# Minibinder design against a Deinococcus N-acetylmuramoyl-L-alanine amidase

The target was an N-acetylmuramoyl-L-alanine amidase from Deinococcus.

Target sequence: MSRPAFPATLLALLGLAQAAPAPTIDTSQMLRMTPPRTQLTLEYIRQHYDAKATSIQITPLMIVIHWTATGSLKSTLNTFKPEVLSGRTDIQKGGKLNTGAHYVVDRDGTIYQLMNETDMARHVIGLNRFAIGIENVGNNDLTPAQLKANTQLVNYLYEKYGVQYLIGHHEYGQFRGTPLWEEKDPSYFTVKSDPGAAFMAQLRATLQSGGVTFRALPK

Starting binder: MLTPAERRAKASLRRFLDDHGPPPRALDNVMAFYARIKGRPGELTPAEEDELKRALGVPPDYDFDA

All structures and binding effects described here were predicted computationally, and none was measured.

## The turn between helices 1 and 2

The change P24S, at the start of the binder's helix 2, appeared to compromise predicted binding. Proline and serine both made a backbone hydrogen bond to target R215, but the variant lost the contact between binder P22 and target L61. Proline's ring restricts the backbone, so the more flexible serine may have held the neighboring loop less firmly. The starting design remained the running best.

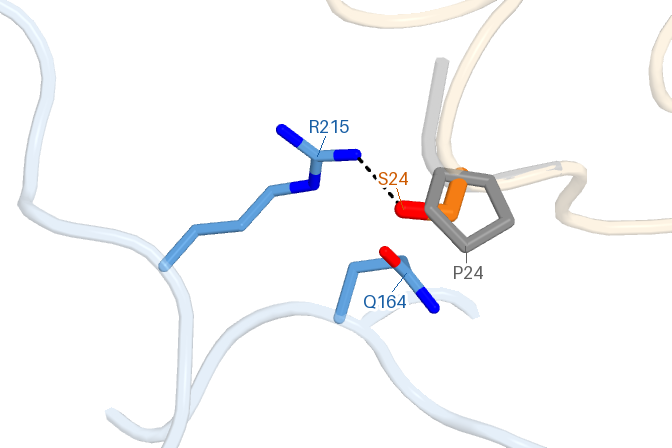
Binder change P24S, with the old side chain in gray, the new one in orange, and target Q164 and R215 in blue. The close-ups each come from a single predicted structure, whose polar contacts are dashed; the discussion ignores those that don't recur across predictions.

With P23N, in the loop just before helix 2, the binder was predicted to bind the target more strongly. P23 had only grazed target R215, and the asparagine made no consistent contact of its own, but binder P22 now also rested against target G162. Removing the middle of three consecutive prolines may have let the loop settle closer to the surface. P23N was carried forward.

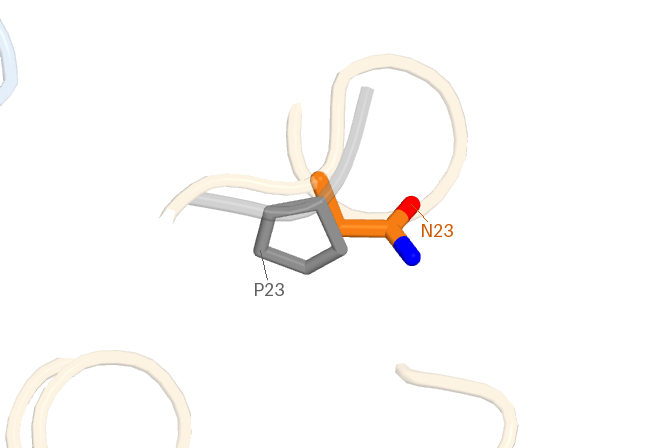
Binder change P23N, with no target residue near enough to be drawn.

## Helix 1 and the loop after it

Introducing K10Y into helix 1 sharply lowered the binder's predicted affinity. The lysine had lain against target P179 and hydrogen-bonded to the backbone of target W181. The variant could not be placed on the target with confidence, so its contacts were unknown. Lysine offers a slim, flexible chain tipped with a hydrogen-bond donor, a shape that a rigid ring probably could not reproduce. The change was dropped.

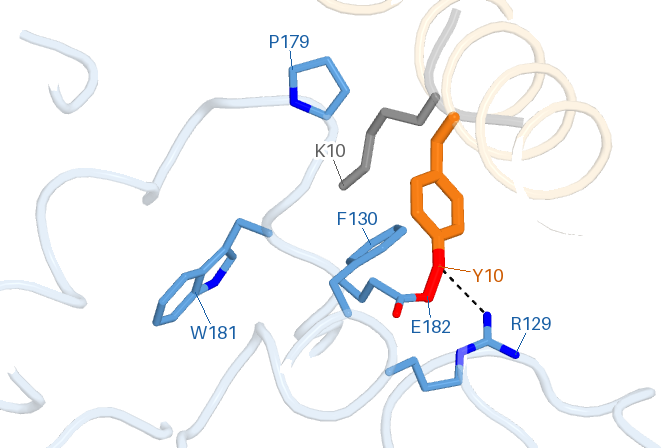
Binder change K10Y, shown with target R129, F130, P179, W181 and E182.

In the predictions, the loop change P22H appeared to weaken binding. Histidine kept the proline's contacts with target L61 and G162 and added a hydrogen bond to the backbone of target Y161. However, binder D18 in helix 1 lost its hydrogen bond to target T59. The new bond may have come at the cost of a shifted loop, and the running best kept P22.

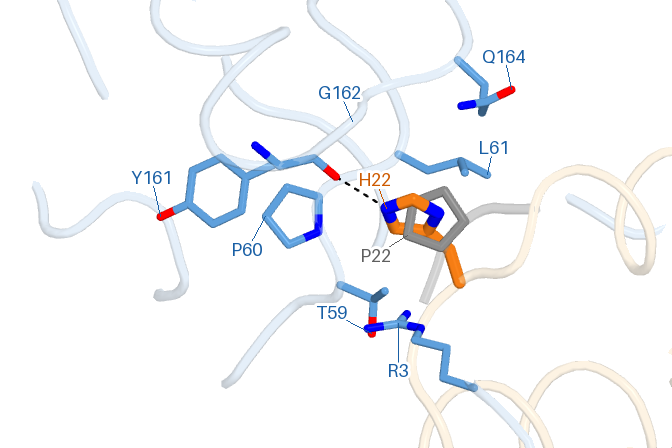
Binder change P22H, with nearby target residues including T59, L61, Y161 and G162.

## Helix 2

Once V30F was made in helix 2, the binder was expected to bind more strongly. Valine had made no lasting contact with the target, whereas the longer phenylalanine reached target P179. Aromatic faces pack well against proline rings, which plausibly explains the gain. It came even though binder L13 lost contact with target P179, and binder M31 and Y34 with target T178. V30F joined P23N in the running best.

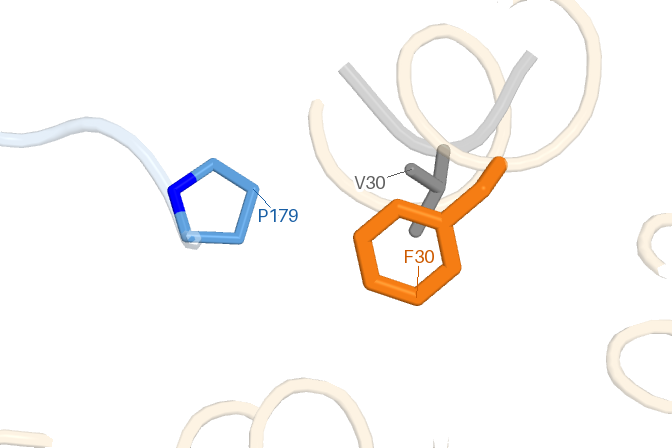
Binder change V30F beside target P179.

Introducing P24I at the start of helix 2 greatly reduced predicted affinity. In the running best, P24 now sat against target Q164, and isoleucine did the same. Binder P22, however, gave up target G162 and touched target T59 instead. As with serine, the local contact survived while the loop's contacts changed, suggesting that this proline mattered mainly for backbone shape. P24 was kept.

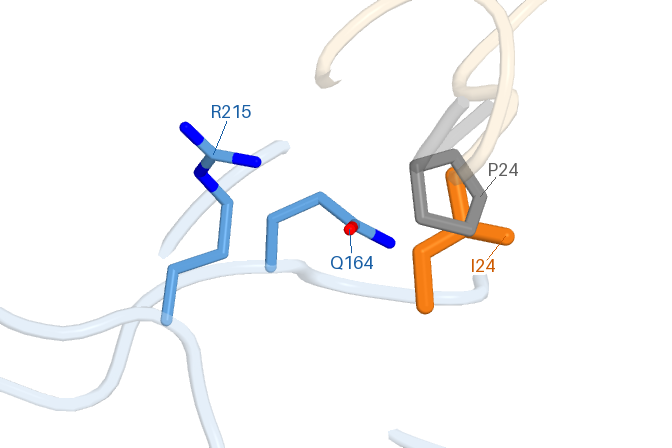
Binder change P24I, shown with target Q164 and R215.

As modelled, Y34L, further along helix 2, appeared to compromise binding severely. The tyrosine had packed against target P179, and the leucine variant had no reliable bound arrangement. Leucine is hydrophobic but shorter and branched, so it may have lacked the reach and flat face that suited the proline. The change was discarded.

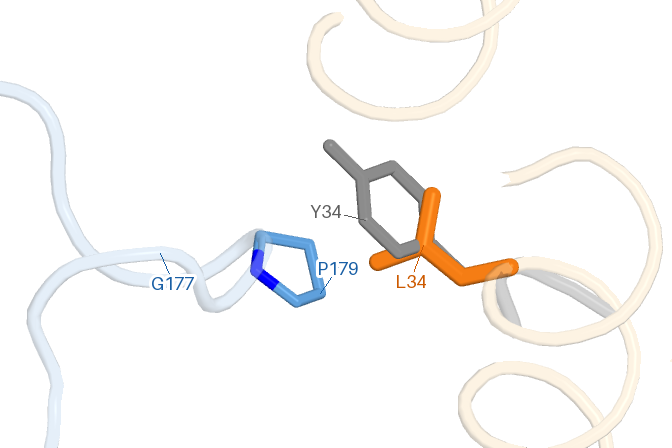
Binder change Y34L, laid onto the earlier design's pose, with target G177 and P179.

With L27Y in helix 2, the binder was predicted to bind much less strongly. Leucine had fitted against target Q164 and R215. Tyrosine kept the R215 contact, traded Q164 for target Y165 and L180, and hydrogen-bonded to Y165, while binder M31 lost its own contact with L180. The larger ring may have crowded its neighbor and disturbed the seating of the helix. L27 stayed.

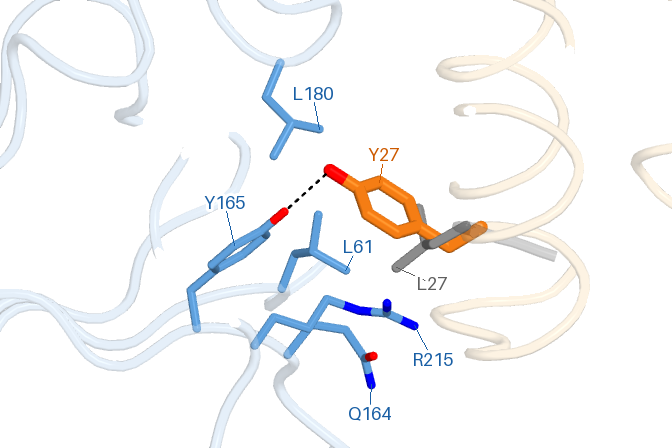
Binder change L27Y among target L61, Q164, Y165, L180 and R215.

## Contacts with target W181 and L61

Introducing K10F into helix 1 lowered computed affinity by a wide margin. No trustworthy placement emerged to compare with the lysine's packing on target P179 and its bond to the target W181 backbone. Phenylalanine's side chain cannot donate that bond, but tyrosine, which has a donor, had also fared very poorly. The site therefore seemed to favor lysine's reach, flexibility or charge, and K10 was retained.

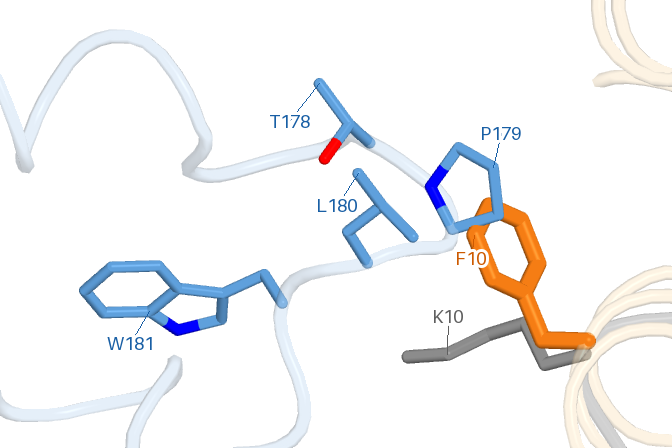
Binder change K10F, laid onto the earlier design's pose, with target T178, P179, L180 and W181.

The loop change P22I appeared to weaken predicted binding greatly. Proline had rested on target L61 and G162, while the variant's position on the target was too uncertain to interpret. Neither hydrophobic isoleucine nor polar histidine had matched proline here, which pointed to a role for its compact ring and constrained backbone. The running best was unchanged.

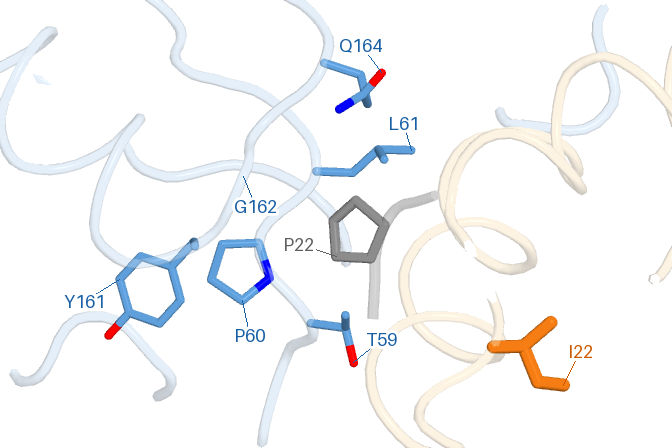
Binder change P22I, laid onto the earlier design's pose, with target T59, P60, L61, Y161, G162 and Q164.

## Contacts with target R215 and the G177–L180 loop

When D28K was made in helix 2, the binder was expected to bind far less strongly. Aspartate had formed a salt bridge with target R215, which lysine hardly touched. Binder L27 also lost contact with R215, and binder P22 with target G162. Replacing an attractive charge pair with a repulsive one probably loosened this whole side of the interface. D28 was kept.

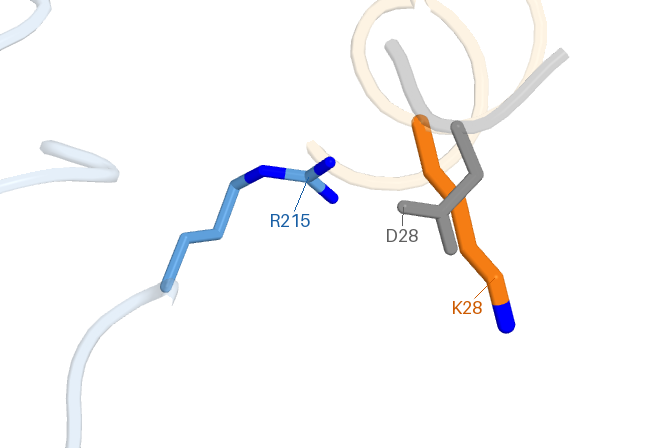
Binder change D28K beside target R215.

Introducing Y34H into helix 2 lowered predicted affinity. Histidine lay against target P179 just as tyrosine had, so the contacts alone did not explain the result. The loss was smaller than with leucine, consistent with a preference for a flat ring and, among the rings tried, for the larger one. Y34 stayed.

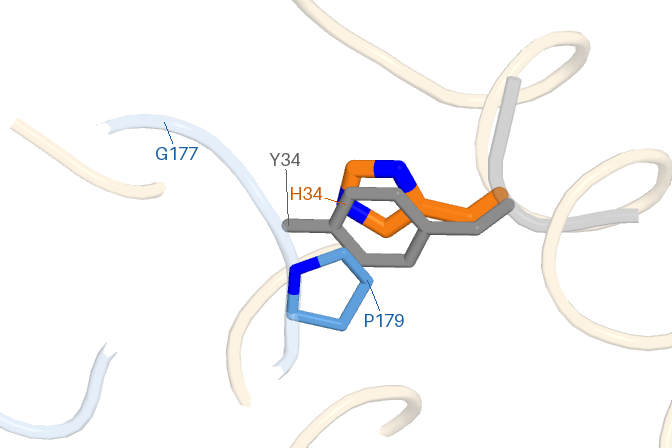
Binder change Y34H, shown with target G177 and P179.

According to the calculations, M31S in helix 2 appeared to compromise binding. Methionine had spanned target P179 and L180, whereas serine reached neither and only brushed target R215. The short, polar side chain likely left this nonpolar patch less well covered. The change was not adopted.

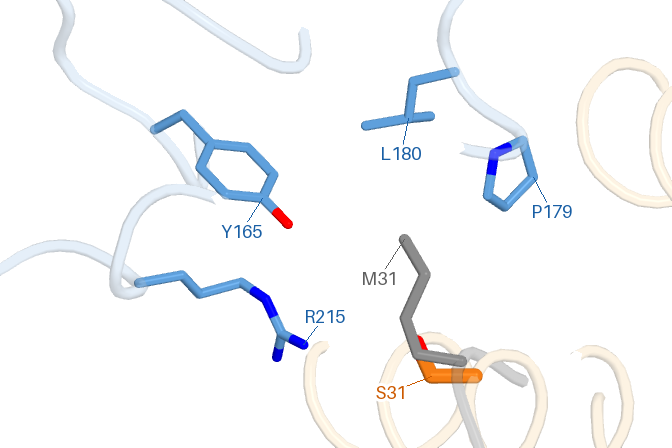
Binder change M31S among target Y165, P179, L180 and R215.

With K38Y, in the loop after helix 2, the binder was predicted to bind much more weakly. The lysine had hydrogen-bonded to the backbone of target G177, and the variant gave no dependable complex in which to examine the tyrosine. As at binder position 10, a flexible amine may have reached the target backbone in a way that a bulky ring could not. K38 was retained.

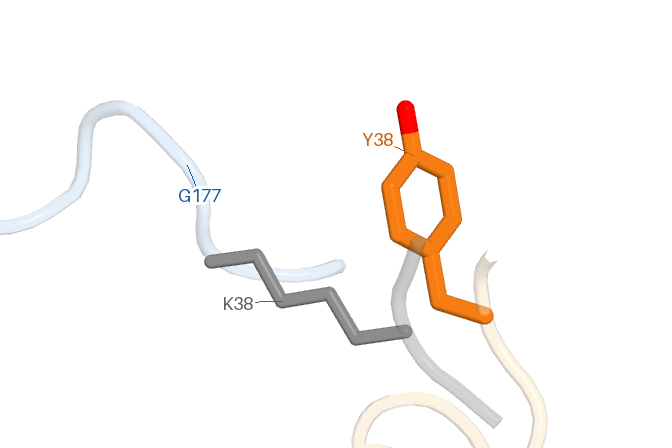
Binder change K38Y, laid onto the earlier design's pose, with target G177.

Introducing M31Q into helix 2 reduced the binder's modelled affinity. Glutamine, close to methionine in length, formed a hydrogen bond to target R215 but gave up the packing on target P179 and L180. Together with the serine variant, this suggested that the position needed nonpolar character and that length alone was not enough. M31 stayed.

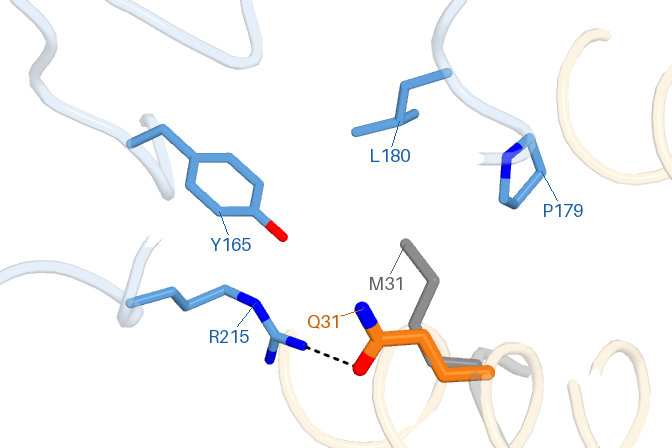
Binder change M31Q among target Y165, P179, L180 and R215.

## The interface as a whole

The best design overall carried P23N and V30F. Its predicted binding was far better than that of the starting design, and its interface was modelled with confidence.

Final binder: MLTPAERRAKASLRRFLDDHGPNPRALDNFMAFYARIKGRPGELTPAEEDELKRALGVPPDYDFDA

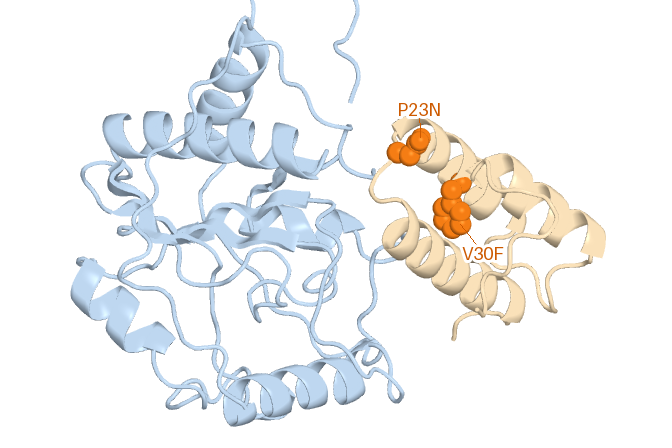
The whole final complex, with the target in pale blue, the binder in pale orange, and the side chains that differ from the start as orange spheres.

The predictions favored a binder that surrounded target P179 with aromatic and nonpolar groups: phenylalanine at binder position 30, tyrosine at 34, and methionine at 31, which also reached target L180. Around this patch they favored lysines at binder positions 10 and 38, bonding to the target backbone at W181 and G177, respectively.

Near target R215, the preferred binder residues were an acidic D28 and a moderately sized, aliphatic L27. At the turn, the predictions favored prolines at binder positions 22 and 24, against target L61, G162 and Q164, with a less constrained asparagine between them. In helix 1, binder R14 formed a salt bridge with target E182, binder R14 and L17 lay against target F130, and binder D18 bonded to target T59. These positions were never varied, so their preferences remained untested.

The predictions disfavored aromatic rings in place of binder K10 or K38, a positive charge at 28, a bulky ring at 27, polar residues at 31, smaller side chains at 34, and replacement of P22 or P24. They also favored keeping the existing fit over adding a hydrogen bond: P22H, L27Y and M31Q each made a new one, and each was predicted to bind less well.